# Shaping a minibinder against a GIY-YIG nuclease family protein

A tryptophan on a helix, with a leucine a few residues along, marks a site on a GIY-YIG nuclease family protein from Mycobacteriales. An 84-residue minibinder is modelled with its strands lying across this patch of helices and loops. All structures and binding outcomes here come from computer prediction, and none from measurement.

Target sequence: MTPTLGNVAAGRGICRYCHSKFPYDGPATLYLVADRDAVKIGCAKRGGRRIGDHLRRGWQLAWSIDVPTGDIAYNLEQAVIGWWRDELGLAPAYTSDLMPQFGATETAPWEGTPPEAVLACVDQLAKPLSLPNLHPQLTRYLTERPTSVCTPRPQRLPQAVGQLTLPGV

Starting binder: MRRLFERRLRALRRRFADEFPPEVWAAVDRRVAELRRDGSVDILTVRFRVGGNTYFVIVYRVGDEIRVFLKVRRPDGTVVRASV

Computed backbone of the complex, before any changes:
């Protein structure tokens, strides 16, 4: 099945008439971070601190994509979460008790959803949106399982630079 | 796409023959062919059950290359993964 924004929105238990948890209409970033056990998708204001905050808590950046608006970022995030739950059968990797920082519900087990596959899912979802070519803007640093685990208190994070290697690309 | 991918896929199939039945490999072959035919498709997923096991097949594009990710979940909760 090819993921679409319509299919994901219609199939999830999240009410589309409820307000977005990211009510921001300016330039935004969609990102994937990973630790040893999980991937976490999220959205942030472009140039904001959210990705850096995750890195300080033990996450490594797998990739990020700049998008024109926060609504686009949020809709893509929710569509990926829907794809994880409905197509891949992946529950969140963490509960709020195990991950006191925000966003436990935006996680999936590392072992079930390769970071490059999530990026391919985003590329597919974004086709109807006619976004700019995303590949020149992407950082692809994670092909190997991270060794760090997110923690309740902030810590300095290793950058994921050079961890993503594409054979023959 | 490339001879290397076909070689790696054959090796993966041999290595995991006991874990993934012929139906899974047929699904892989069909999805690889679909991606090769249609450059506008970046990812295809298949989920199905055989003999109480649940199988997940992800075939996706990275640049000019095709990748395959396979997973089986057994009724006892054990998971086996394979990728190329």
């Amino acid at each position: 099945m090819t993921p679409t924004l319509g299919n994901v929105a219609a199939g999830r238990g999240i009410c589309r008439y409820c307000h977005s948890k990211f009510p921001y209409d300016g330039p935004a970033t969609l990102y994937l971070v990973a630790d040893r056990d999980a991937v976490k998708i999220g959205c942030a204001k472009r140039g904001g601190r959210r990705i850096g905050d995750h890195l300080r808590r033990g996450w490594q950046l797998a990739w990020s994509i700049d998008v024109p608006t926060g609504d686009i970022a949020y809709n893509l995030e929710q569509a990926v979460i829907g794809w994880w739950r409905d197509e891949l059968g992946l529950a969140p990797a963490y509960t709020s008790d195990l991950m006191p920082q925000f966003g436990a519900t935006e996680t999936a087990p590392w072992e079930g959803t390769p970071p490059e596959a999530v990026l391919a899912c985003v590329d597919q979802l974004a086709k109807p949106l006619s976004l700019p070519n995303l590949h020149p803007q992407l950082t692809r640093y994670l092909t190997e399982r991270p060794t760090s685990v997110c923690t309740p208190r902030p810590q300095r994070l290793p950058q994921a630079v050079g961890q993503l290697t594409l054979p023959g690309v | 796409m490339r001879r290397l991918f076909e070689r790696r896929l054959r090796a993966l199939r041999r290595r995991f023959a006991d874990e993934f039945p012929p139906e899974v490999w047929a699904a892989v072959d069909r999805r690889v062919a679909e991606l090769r035919r249609d450059g506008s498709v970046d990812i295809l997923t298949v989920r199905f059950r055989v003999g109480g096991n649940t199988y997940f097949v992800i075939v996706y594009r990275v640049g000019d290359e095709i990748r395959v990710f396979l997973k089986v979940r057994r009724p006892d909760g054990t998971v086996v993964r394979a990728s190329v």

Each variant makes one substitution in the parent, the best design so far, and is compared with it. The parent stays in place unless a variant improves on it.

## R81E

Binder R81, on strand 4, rests against the target's E111 and lies near its like-charged R145. What happens when the charge is reversed?

The variant is predicted to bind far worse, with no reliable pose. The new glutamate may be repelled by E111.

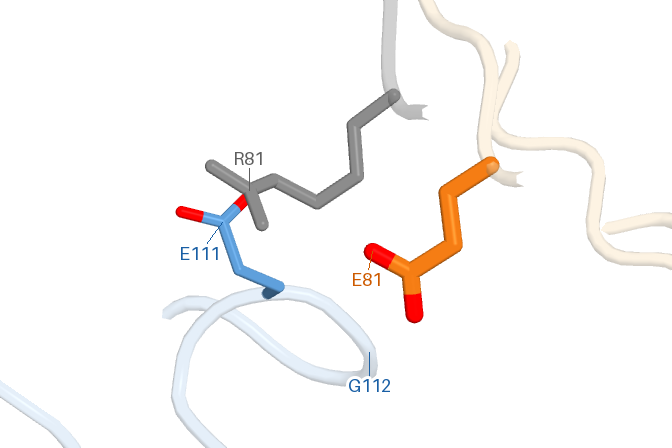
R81E beside target E111 and G112, with the old side chain gray, the new one orange and target residues blue, as in all the close-ups. Dashes in these pictures mark polar contacts in a single prediction; the text counts only contacts that most of the models share.

## L44D

Binder L44, on strand 1, only grazes the target's M1 and T2. Can it be an aspartate?

Predicted binding is far worse, and the model finds no convincing placement. Such faint contacts do not explain this. The leucine may support the binder's own fold, where a charge would be costly.

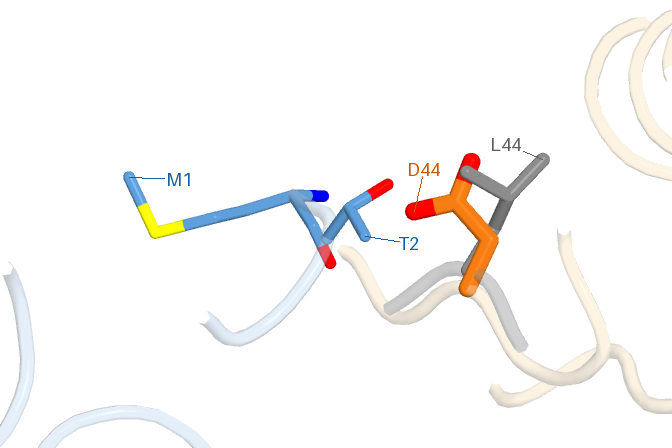
L44D near target M1 and T2, with the variant overlaid on the parent's pose.

## S40E

Binder S40, in a loop, hydrogen-bonds through its backbone to the target's K127. How does a glutamate fare near that lysine?

This variant is expected to bind far worse, and its pose is uncertain. Since the old bond used the backbone, the cause is unclear, though extra negative charge near binder D42 and target D123 could contribute.

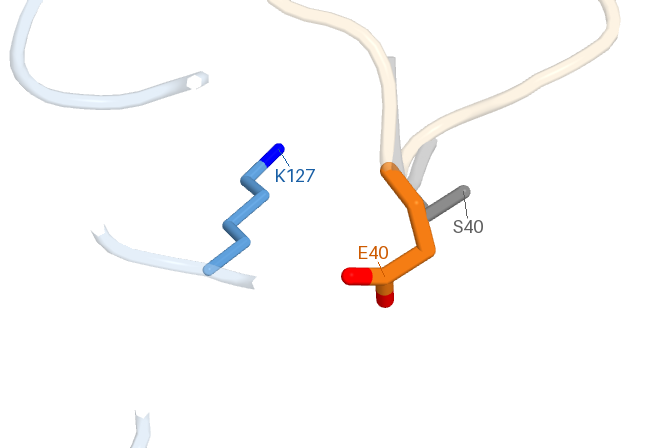
S40E beside target K127.

## D42S

Binder D42, in the same loop, forms a salt bridge with the target's K127 and a backbone hydrogen bond to Q124, and sits near the like-charged D123. What does a neutral serine do here?

It is predicted to bind better, so D42S enters the parent. S42 hydrogen-bonds to both D123 and K127, lies against D123 and Q124, and keeps the backbone bond. A hydroxyl can both donate and accept hydrogen bonds, which probably suits these oppositely charged neighbours better than an acid that repels one of them.

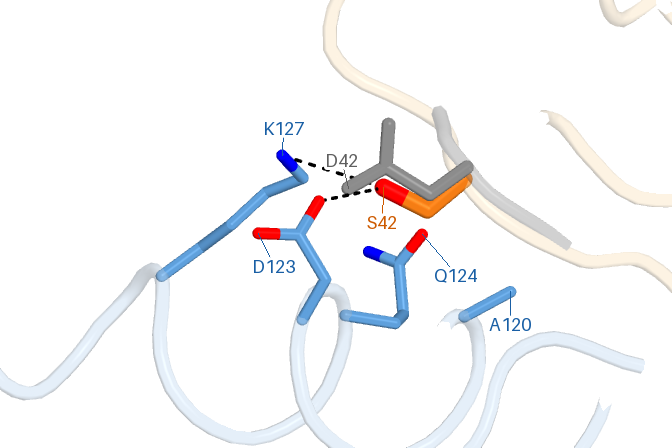
D42S among target A120, D123, Q124 and K127.

## F69H

Binder F69, on strand 3, lies against the target's G112 and P114. Can histidine's smaller, more polar ring stand in?

The model predicts far worse binding. H69 hydrogen-bonds to the backbone of target E111 but leaves G112 and P114, while binder I43 loses touch with target A117. The new bond apparently cannot replace a nonpolar ring laid against glycine and proline.

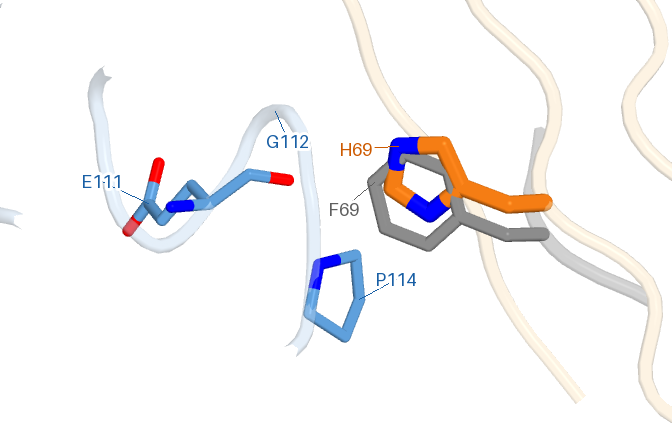
F69H with target E111, G112 and P114.

## R67F

Binder R67, also on strand 3, makes a salt bridge with the target's E116. What if an aromatic ring takes its place?

No dependable pose emerges for a variant predicted to bind far worse. Phenylalanine cannot pair with a carboxylate, so losing the salt bridge is the likely cause.

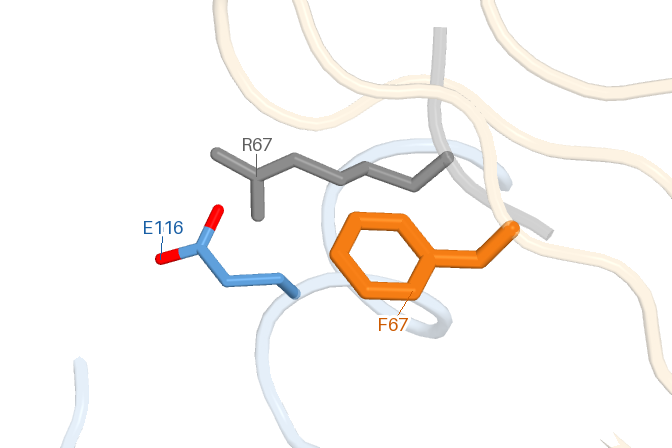
R67F beside target E116.

## I43S

Binder I43, on strand 1, nestles among the target's P3, W83, A117, A120, C121 and Q124. How does a small, polar serine compare?

It is predicted to bind worse. S43 retains packing only with A120 and makes a backbone hydrogen bond to Q124, while binder I58 gains contact with W83. Serine probably leaves this largely nonpolar hollow underfilled.

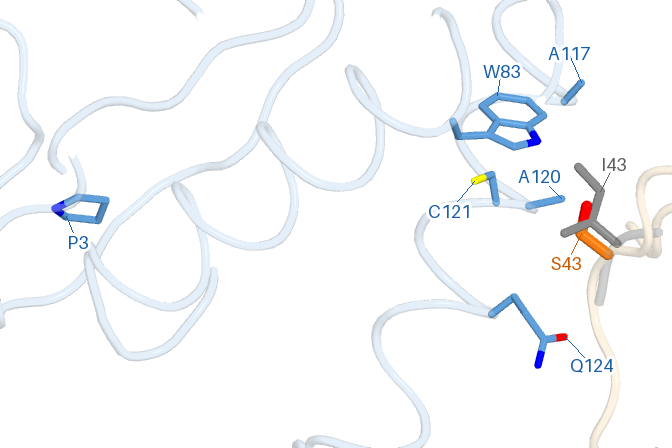
I43S among target P3, W83, A117, A120, C121 and Q124.

## F69W

Binder F69 still covers the target's G112 and P114. What does a larger ring do there?

Computed binding is worse with tryptophan. W69 touches the same residues, so the contacts do not explain the loss. Together with the histidine result, it suggests that phenylalanine's size and nonpolar face both suit this spot.

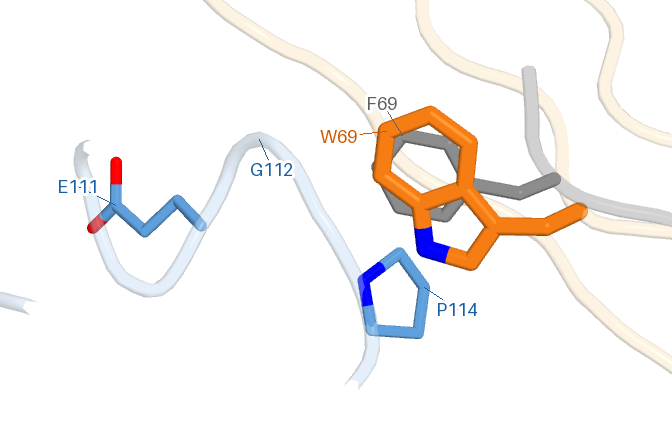
F69W with target E111, G112 and P114.

## L44M

Binder L44 makes only glancing contact with the target's M1 and T2. How does methionine fare in its place?

The variant is predicted to bind about the same, and the parent keeps leucine. M44 brushes the same residues just as lightly. Tolerance of methionine but not aspartate suggests that the position needs nonpolar character, perhaps for the fold.

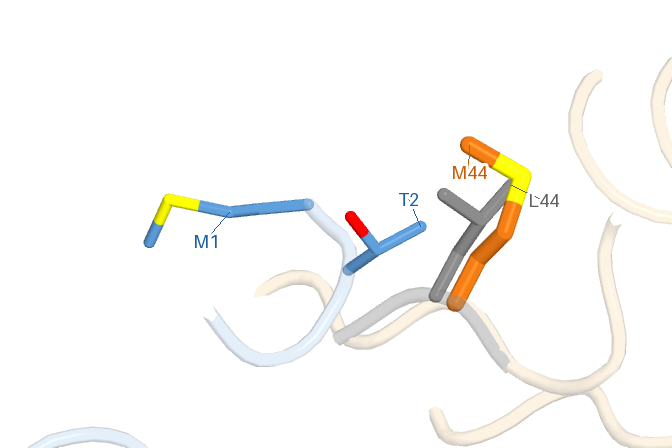
L44M near target M1 and T2.

## R81N

In the current parent, binder R81 packs against the target's E111 and forms a salt bridge with it, still close to R145. What does a short, neutral asparagine change?

The prediction is for better binding, and R81N is carried forward. N81 hydrogen-bonds to the backbone of E111. Elsewhere, binder V62 and R67 reach target Y141, the latter by a hydrogen bond, and binder K71 bonds to the backbone of target L88, while binder I43 loses target A117. Asparagine avoids like-charge pairing with either E111 or R145, but with so much shifting, the gain may not come from this position's own contacts.

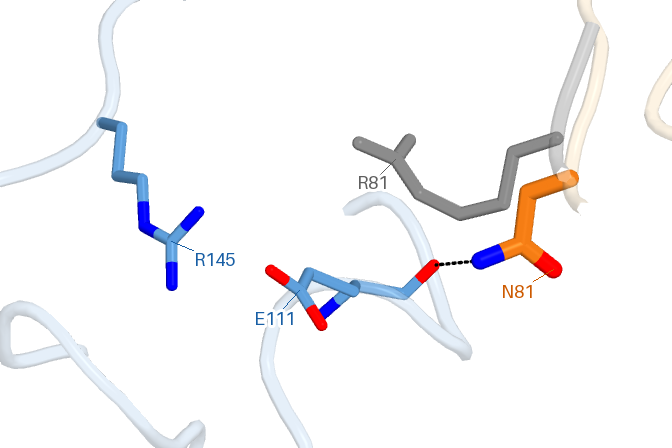
R81N with target E111 and R145.

## F56N

Binder F56, on strand 2, leans on the target's L88 at the end of a helix. What follows from exchanging its ring for an amide?

This variant is predicted to bind better and becomes the parent. N56 still touches L88 and also hydrogen-bonds to its backbone. Binder T45 gains packing with L88, and binder R47 with L88 and G89, while binder R47, K71 and R73 lose hydrogen bonds to the backbone of target D86, L88 and G89, respectively. Helix ends often expose carbonyls, and a compact amide may satisfy one while letting its neighbours close in.

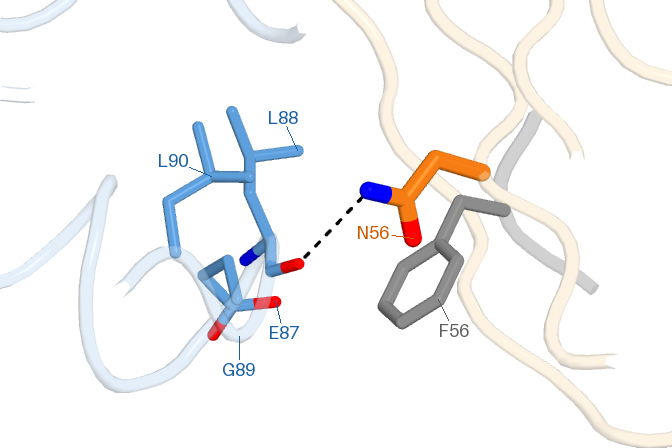
F56N beside target E87, L88, G89 and L90.

## N56I

Binder N56 now both touches the target's L88 and bonds to its backbone. How does a nonpolar isoleucine compare?

Binding is predicted to be worse. I56 keeps the packing but cannot make that hydrogen bond. Binder I43 regains target A117, and binder Y60 loses its hydrogen bond to target E116. Asparagine outperforms both nonpolar residues tried here, which points to the backbone bond as its advantage.

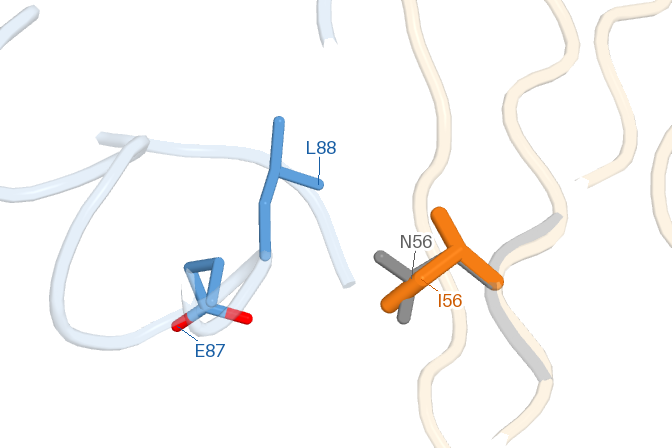
N56I beside target E87 and L88, with the parent overlaid on the variant's pose.

## Y60F

Binder Y60, on strand 2, lies across the target's E116, A117 and A120 and hydrogen-bonds to E116. What happens without its hydroxyl?

Predicted binding is essentially unchanged, so tyrosine stays. F60 covers the same residues without the hydrogen bond, suggesting that the ring does most of the work.

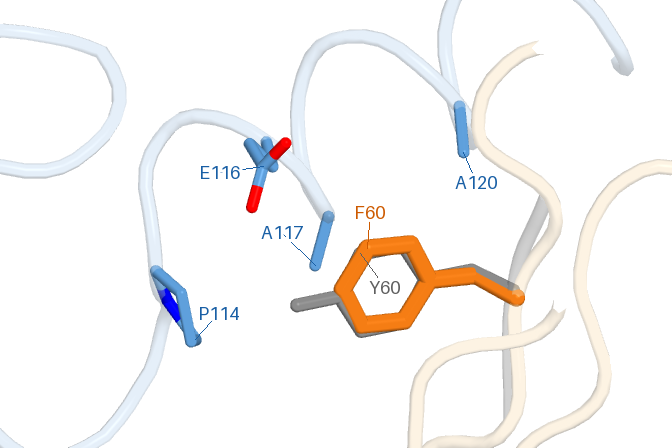
Y60F with target P114, E116, A117 and A120.

## S42P

Binder S42 hydrogen-bonds to the target's D123 and K127 and, through its backbone, to Q124, while packing against D123 and Q124. Can proline occupy this loop position?

The variant is predicted to bind far worse and has no trustworthy pose. Proline has neither a hydroxyl nor a backbone NH, and it restricts the loop's shape, so it probably disrupts this polar network.

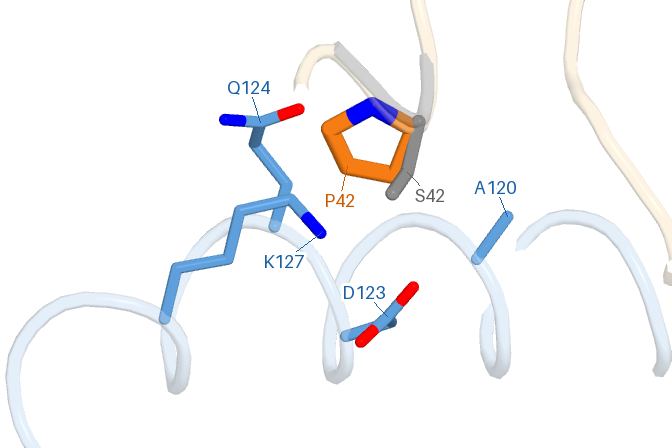
S42P near target A120, D123, Q124 and K127, with the variant overlaid on the parent's pose.

## R47Y

Binder R47, on strand 1, lies along the target's L88 and G89. What does tyrosine make of this surface?

It is expected to bind worse. Y47 touches L88 but not G89, and binder N56 no longer packs against L88. A rigid ring may follow the helix end less well than arginine's flexible chain.

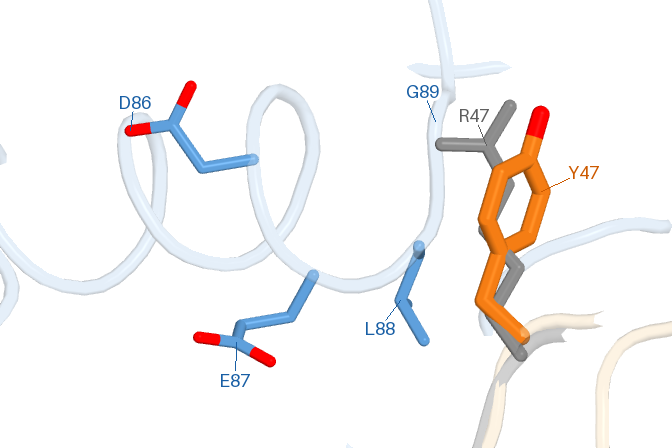
R47Y beside target D86, E87, L88 and G89.

## N81R

Binder N81 hydrogen-bonds to the backbone of the target's E111. What does the original arginine do in this altered parent?

The two are predicted to bind about equally, and asparagine is retained. R81 again rests on E111 near R145, and binder N56 loses its packing with target L88. The earlier advantage of asparagine therefore seems modest or dependent on the rest of the design.

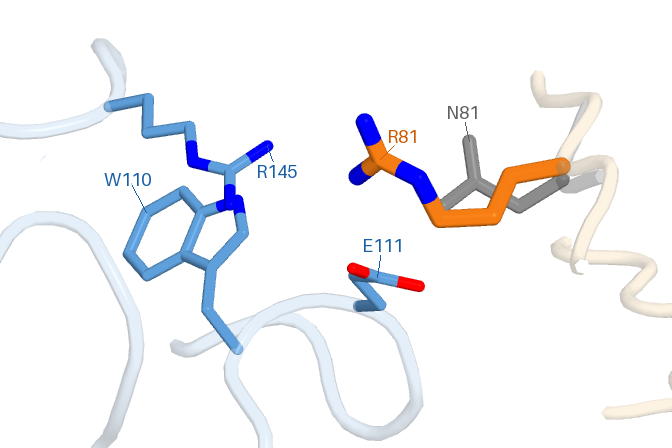
N81R with target W110, E111 and R145.

## V62F

Binder V62, on strand 2, touches the target's E116 and Y141. What does the bulk of phenylalanine do here?

Computed binding barely moves, and valine remains. F62 keeps E116 and trades Y141 for target L142, apparently swapping one contact for another of similar value.

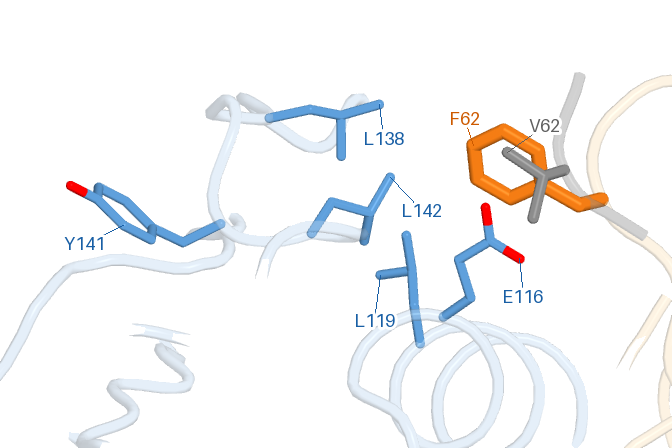
V62F among target E116, L119, L138, Y141 and L142.

## Y60Q

Binder Y60 spreads over the target's E116, A117 and A120 and bonds to E116. Can glutamine, with hydrogen-bonding groups but no ring, serve instead?

The variant is predicted to bind far worse, and the model cannot place it with confidence. Since phenylalanine is tolerated, the missing ring over the small alanines is the likely cause.

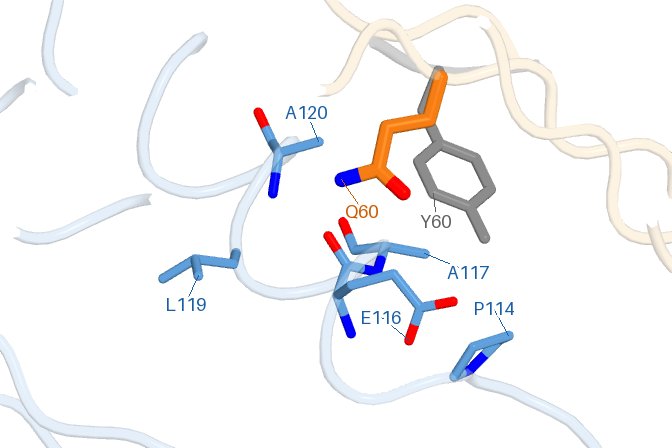
Y60Q near target P114, E116, A117, L119 and A120, with the variant overlaid on the parent's pose.

## The resulting design

The best design carries D42S, R81N and F56N. It is predicted to bind far better than the starting binder, and its interface is modelled with confidence.

Final binder: MRRLFERRLRALRRRFADEFPPEVWAAVDRRVAELRRDGSVSILTVRFRVGGNTYNVIVYRVGDEIRVFLKVRRPDGTVVNASV

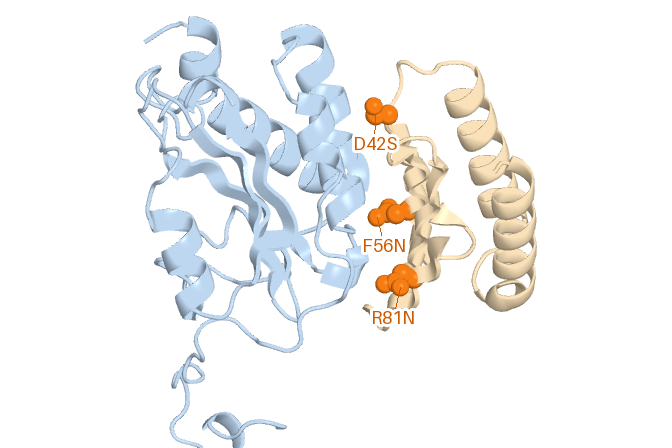
The final complex, with the target pale blue, the binder pale orange and the side chains that differ from the start as orange spheres.

## What this target wants from a binder

The predictions favor a nonpolar centre. Binder I43 fills the hollow formed by target W83, A120, C121 and Q124, flanked by binder T45 and I58 on target W83 and L88, though those two were never varied. Binder position 60 needs a ring, tyrosine or phenylalanine, over target E116, A117 and A120. At binder position 69, phenylalanine suits target G112 and P114 better than histidine or tryptophan.

Around that centre, the predictions favor well-matched polar groups: binder S42 between target D123 and K127, binder N56 at the backbone of target L88, and binder R67 paired with target E116. Binder position 47 prefers arginine to tyrosine. There is more freedom at binder positions 81 (asparagine or arginine), 62 (valine or phenylalanine) and 44 (leucine or methionine).

The models argue against acids at binder positions 40, 42, 44 and 81, proline at 42, phenylalanine in place of the salt bridge at 67, and polar replacements for the packing side chains at 43, 60 and 69.